# Mutating a nanobody against a Pseudomonas immunity protein

The target is immunity protein 22 of a Pseudomonas polymorphic toxin system. Its binding site spans helices, strands and loops, and mixes acidic side chains with tyrosines.

Target sequence: MGSNKIVSIWTANTNWEPSTLRDVMSPEHSDDGDFLGSEFSEAFSLGFIDDDTVEADKIEPTNSLIDAIDGCSYDFDIASDMKNKNTPLTEAPIDTIVAIYDYSFSGTPKTTKIRNNLFTYRGRFEYQ

Starting nanobody: QVQLQESGGGLVQAGGSLRLSCAGSGRIIRRRVVAWFRQAPGKEREFVSSISPGGGDTVYRDSVKGRFTIARDNAANAVYLQMNSLKPEDTAVYYCAAIDKFSKRVYWGQGTQVTVSS

Predicted complex (target, then binder):
């Protein structure tokens, strides 16, 4: 059982519509109900991800991870941990946030392409 | 302070139409599933309809399907419920709610009364 109070965060700068992000994040299952993954989970080699723990959205462009998680579940707690860790601004604007709760990502790969757009792992944070 | 505000309720004859509006801050409205619930006197609050943050996924209670349409206008930070072919059974206080997917935290509005007369 992984840590129950960790959220793993990824970002991207895309020109996608929100529906494109939803398609990338959508899990596929076999006829027997077995998890087959999503484009996102395959890109980062995540294994099984409970879709109920995934919050992903297109956001107003920002260089701040604290701005990017505003409106996500437990956003105040996550922002507090980002501040405690001196989380840096991103070098380029981001317009996409992906949060997976109760999942501690290995950190590898840090960056990968999904439909020709770079997604970058930004860290794991405590939310409780 | 109230984070969501409903409007557009009122008295209407059976077969009539009303449009309810739910307005709030962009931080609350644009990034969340927004749902309408209703509660008639002496009854439990019940789900009516919901719409995804992007607007592409809508859900309706069976009893309102085909009569009610939910829509969102993210530029206006608002969600609407168009209610057509209203029936006396639709009489209730209607509440909008914005719902966190993971934490399940719910931001409730104050409610707006809809009364459908025979």
């Amino acid at each position: 059982m992984g840590s129950n109070k960790i959220v793993s965060i990824w970002t991207a700068n895309t020109n996608w519509e929100p529906s494109t992000l939803r398609d990338v994040m959508s899990p596929e299952h076999s006829d027997d109900g077995d998890f087959l993954g999503s484009e996102f989970s395959e890109a980062f080699s995540l294994g099984f991800i409970d879709d109920d723990t995934v919050e992903a959205d297109k956001i107003e462009p920002t260089n701040s991870l604290i701005d990017a998680i505003d409106g996500c579940s437990y956003d105040f707690d996550i922002a507090s941990d980002m501040k405690n860790k001196n989380t840096p601004l991103t070098e380029a604007p981001i317009d996409t946030i992906v949060a997976i709760y109760d999942y501690s990502f290995s950190g590898t790969p840090k960056t990968t392409k999904i439909r020709n757009n770079l997604f970058t792992y930004r860290g794991r944070f405590e939310y409780q | 302070q109230v984070q969501l505000q409903e409007s557009g309720g009122g008295l209407v004859q059976a077969g009539g139409s009303l449009r309810l509006s739910c307005a709030g801050s962009g931080r609350i409205i644009r990034r969340r599933v927004v749902a309408w619930f209703r509660q008639a006197p002496g009854k439990e609050r019940e789900f009516v309809s919901s719409i995804s943050p992007g607007g592409g996924d809508t859900v309706y209670r069976d009893s309102v399907k085909g009569r009610f349409t939910i829509a969102r206008d993210n530029a206006a930070n608002a969600v609407y419920l168009q209610m057509n072919s209203l029936k006396p059974e639709d009489t209730a206080v209607y509440y909008c709610a914005a719902i966190d997917k993971f934490s399940k935290r719910v931001y409730w509005g104050q409610g707006t009364q809809v009364t459908v007369s025979s």

Residues are numbered sequentially along each chain. Initially, the binder's CDR1 loop meets the target around D57, D70 and G71, while CDR3 lies against target residues including D51, E55, S73 and Y74. Every structure and binding effect described here is computed, not measured. Each mutant is made from, and compared with, the template, meaning the best design so far.

## 1. R30N

R30N, in CDR1, is expected to enhance affinity. The arginine only grazes target D57, and the asparagine makes no lasting contact, so direct interactions do not explain the gain. This mutant becomes the template.

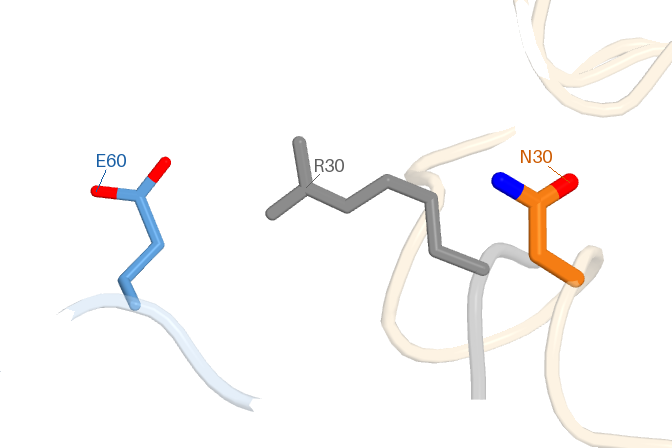
R30N is shown near target E60, with the old side chain gray, the new one orange and target residues blue. Here and below, any dashes link polar atoms that lie close in one sampled model; a bond that most other predictions lack is treated as absent in the text.

## 2. D100T

The CDR3 mutant D100T is predicted to bind more weakly. The aspartate brushes target G71 and S73, whereas threonine rests against S73, and binder R31 gains a hydrogen bond to the target's A68 backbone. However, binder R105 loses its salt bridge to target D75 and its hydrogen bond to the C72 backbone, which probably outweighs those gains. The template keeps D100.

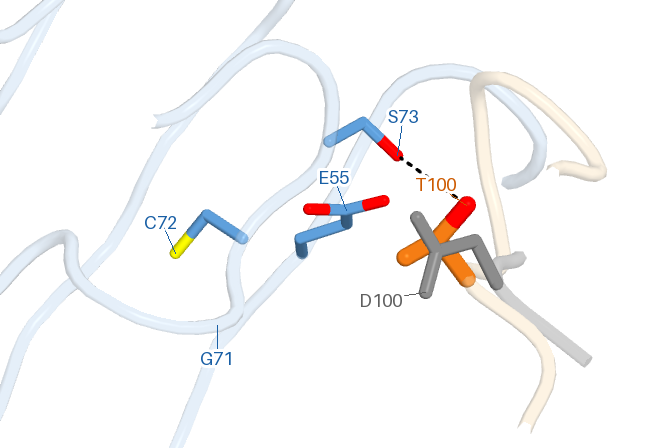
D100T is shown with target E55, G71, C72 and S73.

## 3. K101R + F102P

Combining K101R + F102P in CDR3 gives a far poorer predicted binder, with no reliable placement on the target. In the template, K101 forms a salt bridge with target D51, and F102 nestles among target Y74, Y101 and Y127. Proline lacks both an aromatic ring and a backbone NH, but its effect cannot be separated from the arginine's.

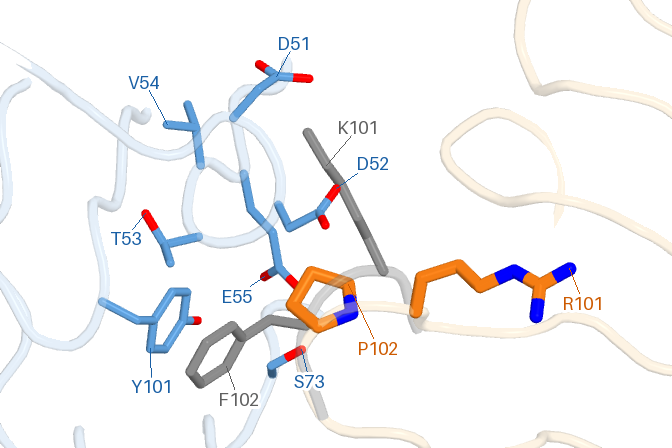
K101R + F102P is overlaid on the template's pose, near target D51, E55 and Y101.

## 4. R27G + F102Y

R27G + F102Y is expected to reduce affinity. In CDR1, glycine gives up the arginine's salt bridge to target D70, and binder R31 also loses its bridge to target D57. In CDR3, tyrosine preserves the aromatic packing and adds hydrogen bonds to target D102 and Y127. The lost charge pairs seem the likelier cause, although neither mutation is tested alone.

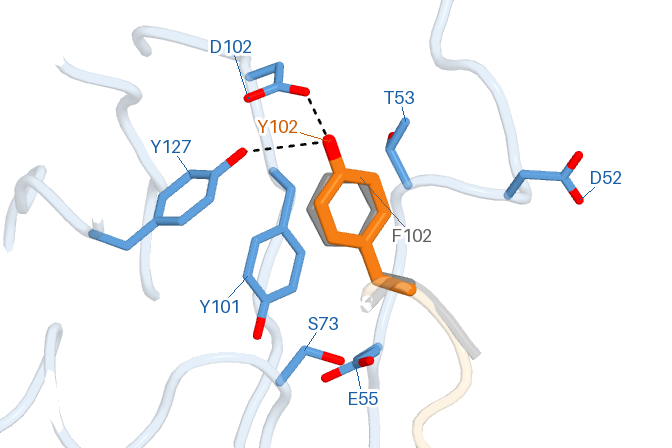
F102Y is shown with target E55, S73, Y101, D102 and Y127.

## 5. R27K + R32K

With R27K + R32K in CDR1, the nanobody is predicted to bind more tightly. Binder K27 retains the salt bridge to target D70 but no longer leans on G71, while binder K32 retains the hydrogen bond to the G71 backbone. Lysine evidently supplies the charge and the donor used here, though the contacts do not explain the improvement. Both mutations join R30N in the template.

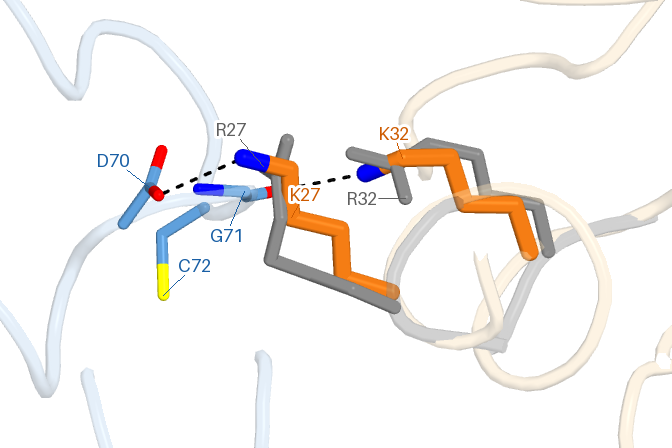
R27K + R32K is shown beside target D70, G71 and C72.

## 6. R31Q

The CDR1 mutation R31Q is expected to reduce affinity sharply. The template's arginine pairs with target D57 and donates a hydrogen bond to the D70 backbone. Glutamine, shorter and neutral, cannot form that salt bridge, which may be why no dependable complex emerges.

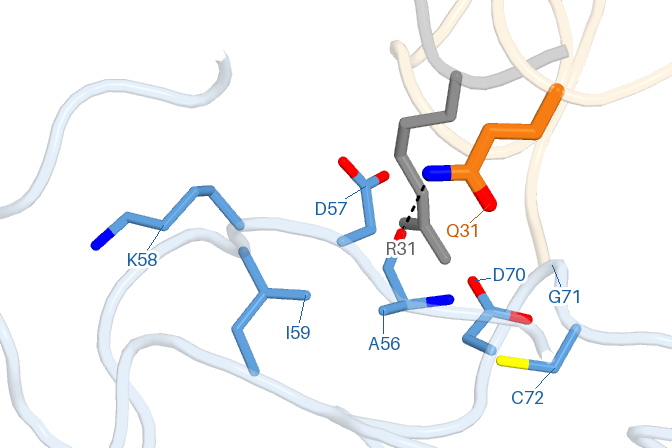
R31Q is shown with target D57, D70 and their neighbours.

## 7. F102I

F102I makes a much poorer predicted binder. Isoleucine still touches target T53, E55, S73 and Y101, but loses Y74, Y127 and the backbone hydrogen bond to E55. Next door, binder K101 loses its salt bridge to target D51, and binder D100, while gaining a hydrogen bond to target S73, approaches the like-charged E55. A branched aliphatic group apparently cannot replace the broad, flat ring.

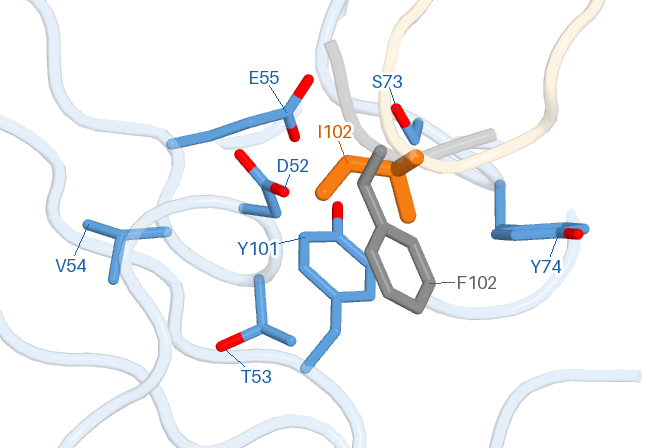
F102I is shown with target T53, E55, S73, Y74 and Y101.

## 8. K101L + R105L

The CDR3 mutant K101L + R105L is predicted to bind far more weakly, and its position on the target is uncertain. The original side chains pair with target D51 and D75, respectively, and hydrogen-bond to the target backbone. Leucine side chains can do neither, so they probably suit this acidic surface poorly, though either mutation could dominate.

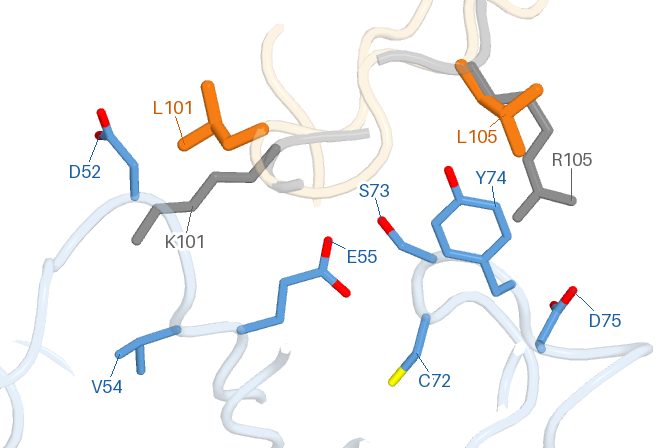
K101L + R105L is overlaid on the template's pose, near target V54, E55, C72 and D75.

## 9. F102N

F102N is expected to reduce affinity greatly, and it yields no trustworthy binding geometry. Small, polar asparagine offers little surface to the target tyrosines that surround the phenylalanine. As with isoleucine, loss of the ring is a plausible cause.

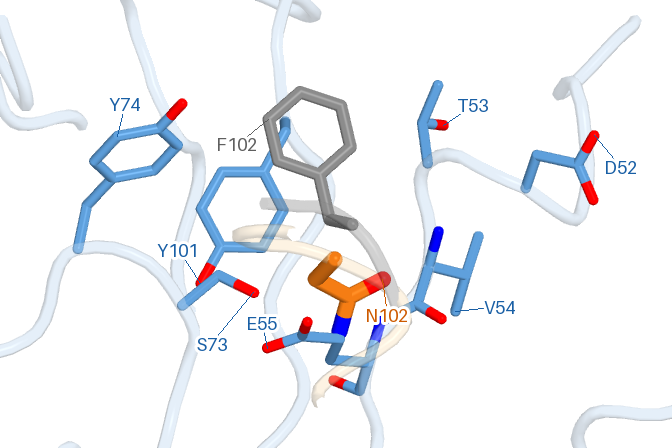
F102N is overlaid on the template's pose, near target T53, E55, Y74 and Y101.

## 10. R31N

The R31N mutant is a poorer predicted binder. Asparagine settles against target E55, abandoning the arginine's links to D57 and the D70 backbone. A new backbone hydrogen bond from binder Q1 to target D70 does not appear to compensate. Together with R31Q, this suggests that the position needs length and positive charge.

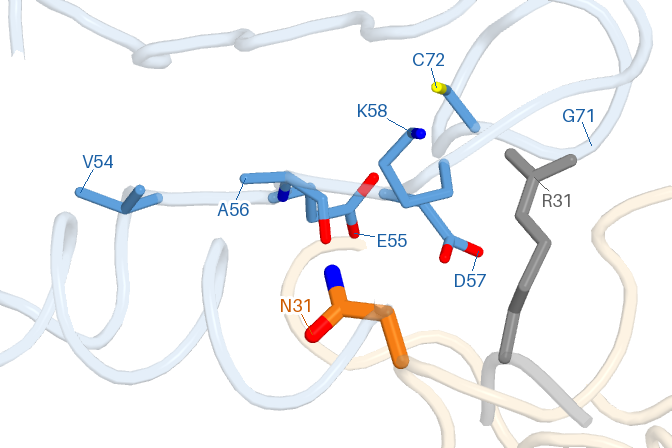
R31N is shown with target E55, D57 and G71.

## 11. S103D

With S103D in CDR3, the nanobody is predicted to bind much more weakly. Serine hydrogen-bonds to target S73 through both backbone and side chain. Aspartate instead bonds to the target's Y74 backbone, and the binder docks differently. The new carboxylate lies near target D75, so repulsion probably adds to the cost of losing the S73 bonds.

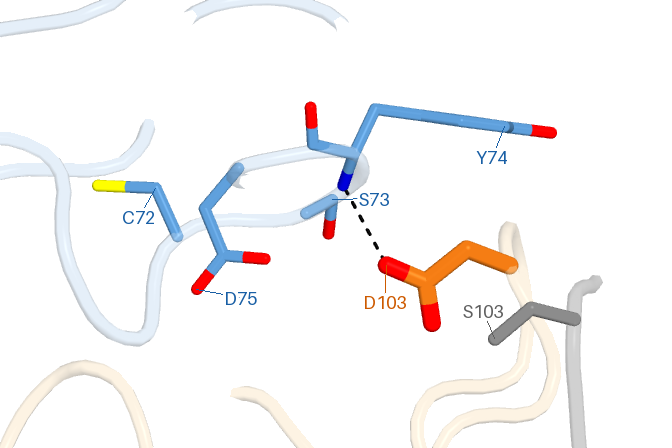
S103D is shown near target S73, Y74 and D75, with the template overlaid on the mutant's pose.

## 12. G54E + K101R

G54E + K101R gives a far poorer predicted binder. In CDR2, glutamate lies against target R22, which glycine scarcely reaches. In CDR3, arginine keeps only the contact with target E55, losing the lysine's D51 salt bridge and its hydrogen bonds to the D51 and V54 backbones. The bulkier guanidinium may fit badly here, although G54E could also contribute.

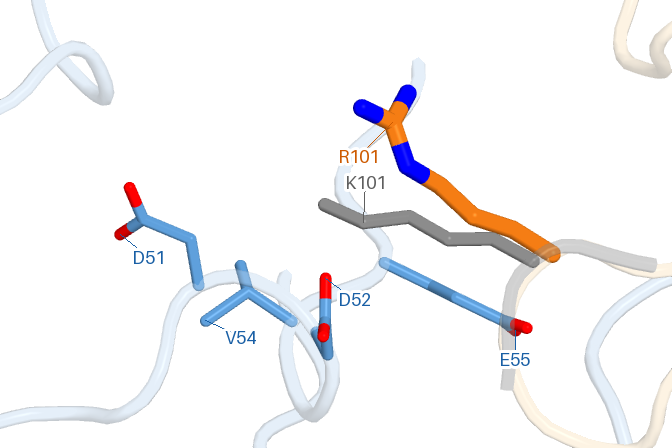
K101R is shown with target D51, D52, V54 and E55.

## 13. P53F + R105K

The pair P53F + R105K is expected to reduce affinity severely. In CDR2, proline's faint contact with target R22 disappears, and phenylalanine finds no stable partner. In CDR3, lysine fails to reproduce the arginine's bonds to target C72 and D75, perhaps because it is shorter. Binder K27 also lets go of target D70, and binder S103 loses a hydrogen bond to target S73. These wider losses cannot be assigned to either mutation.

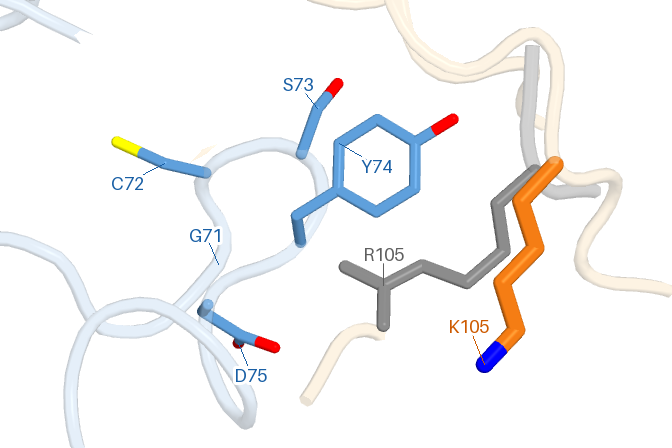
R105K is shown beside target G71 through D75.

## 14. F102L + R105W

The F102L + R105W mutant is predicted to bind far more weakly, with no well-defined complex. Leucine removes the ring that sits among the target's tyrosines, and tryptophan removes the charge that pairs with target D75. Either loss could unsettle CDR3.

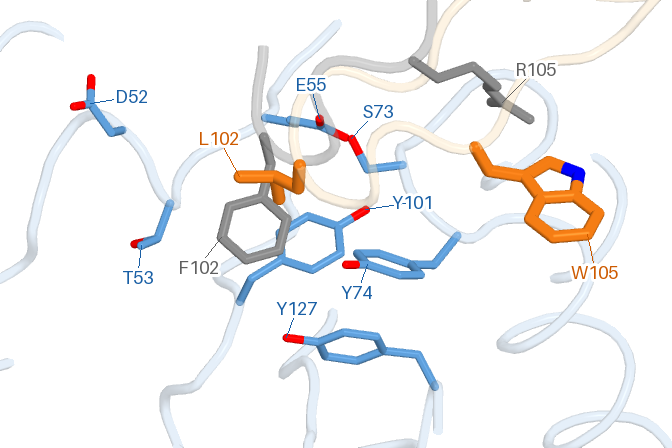
F102L + R105W is shown with target E55, Y74, Y101 and Y127.

## 15. K27P + S103A

Introducing K27P + S103A produces a much poorer predicted binder, which cannot be placed reliably. Proline removes the charge facing target D70 and constrains the CDR1 backbone, while alanine lacks the hydroxyl that bonds to target S73. Their separate costs are unknown.

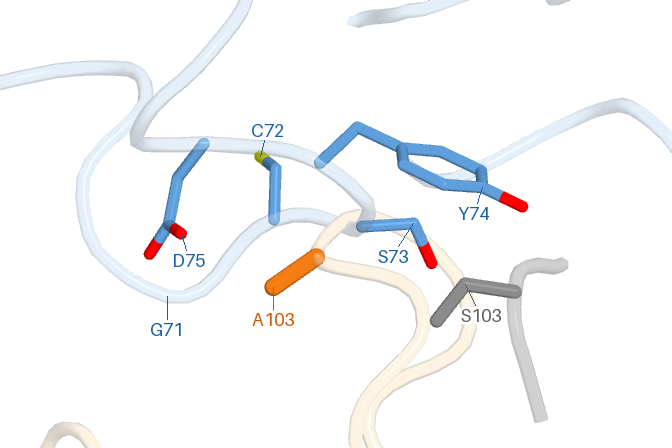
S103A is overlaid on the template's pose, near target S73, Y74 and D75.

## 16. G54S + F102R

G54S + F102R is expected to reduce affinity drastically, leaving the binding mode unresolved. Serine enlarges a CDR2 position that only skims target R22, and arginine replaces the CDR3 ring with a flexible, charged chain. The single mutants at binder position 102 suggest that the ring is the greater loss, but this pair cannot establish that.

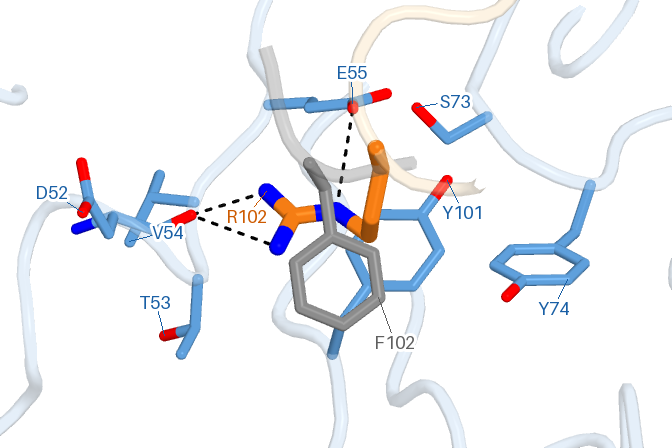
F102R is shown with target T53, E55, Y74 and Y101.

## The final design and what the target wants

The best design carries R27K + R30N + R32K and is predicted to bind far more tightly than the starting nanobody, through a confidently modelled interface.

Final sequence: QVQLQESGGGLVQAGGSLRLSCAGSGKIINRKVVAWFRQAPGKEREFVSSISPGGGDTVYRDSVKGRFTIARDNAANAVYLQMNSLKPEDTAVYYCAAIDKFSKRVYWGQGTQVTVSS

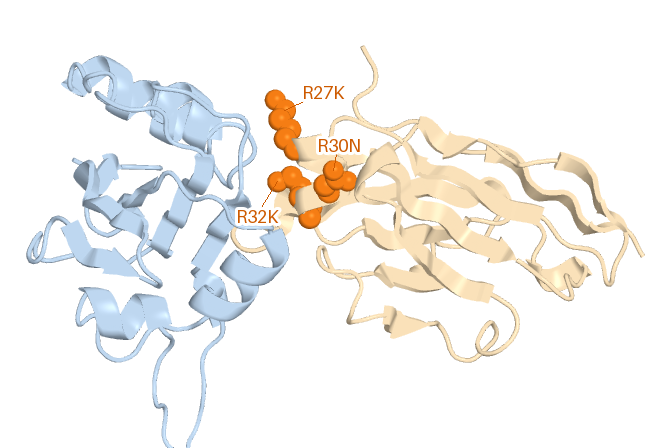
The final complex is shown with the target pale blue, the binder pale orange and the side chains of R27K + R30N + R32K as orange spheres.

The predictions favor an aromatic anchor flanked by well-placed positive charges. In CDR3, binder F102 supplies the ring for target Y74, Y101 and Y127. Tyrosine keeps that packing, but appears only in a double mutant predicted to bind more weakly. Binder S103 supplies a small, neutral hydroxyl for target S73, while binder K101 and R105 pair with target D51 and D75 and bond to the nearby backbone.

In CDR1, the predictions favor arginine at 31 for target D57, and lysines at 27 and 32, tested together, for target D70 and the G71 backbone. Position 30 does better with asparagine than arginine, despite making no lasting contact.

They disfavor non-aromatic residues at binder position 102, neutral amides at 31, a negative charge at 103 and threonine at 100. Swaps between lysine and arginine need judging by position: they help as a pair at 27 and 32, but at 101 and 105, where they always accompany another mutation, they occur only in far poorer predicted binders.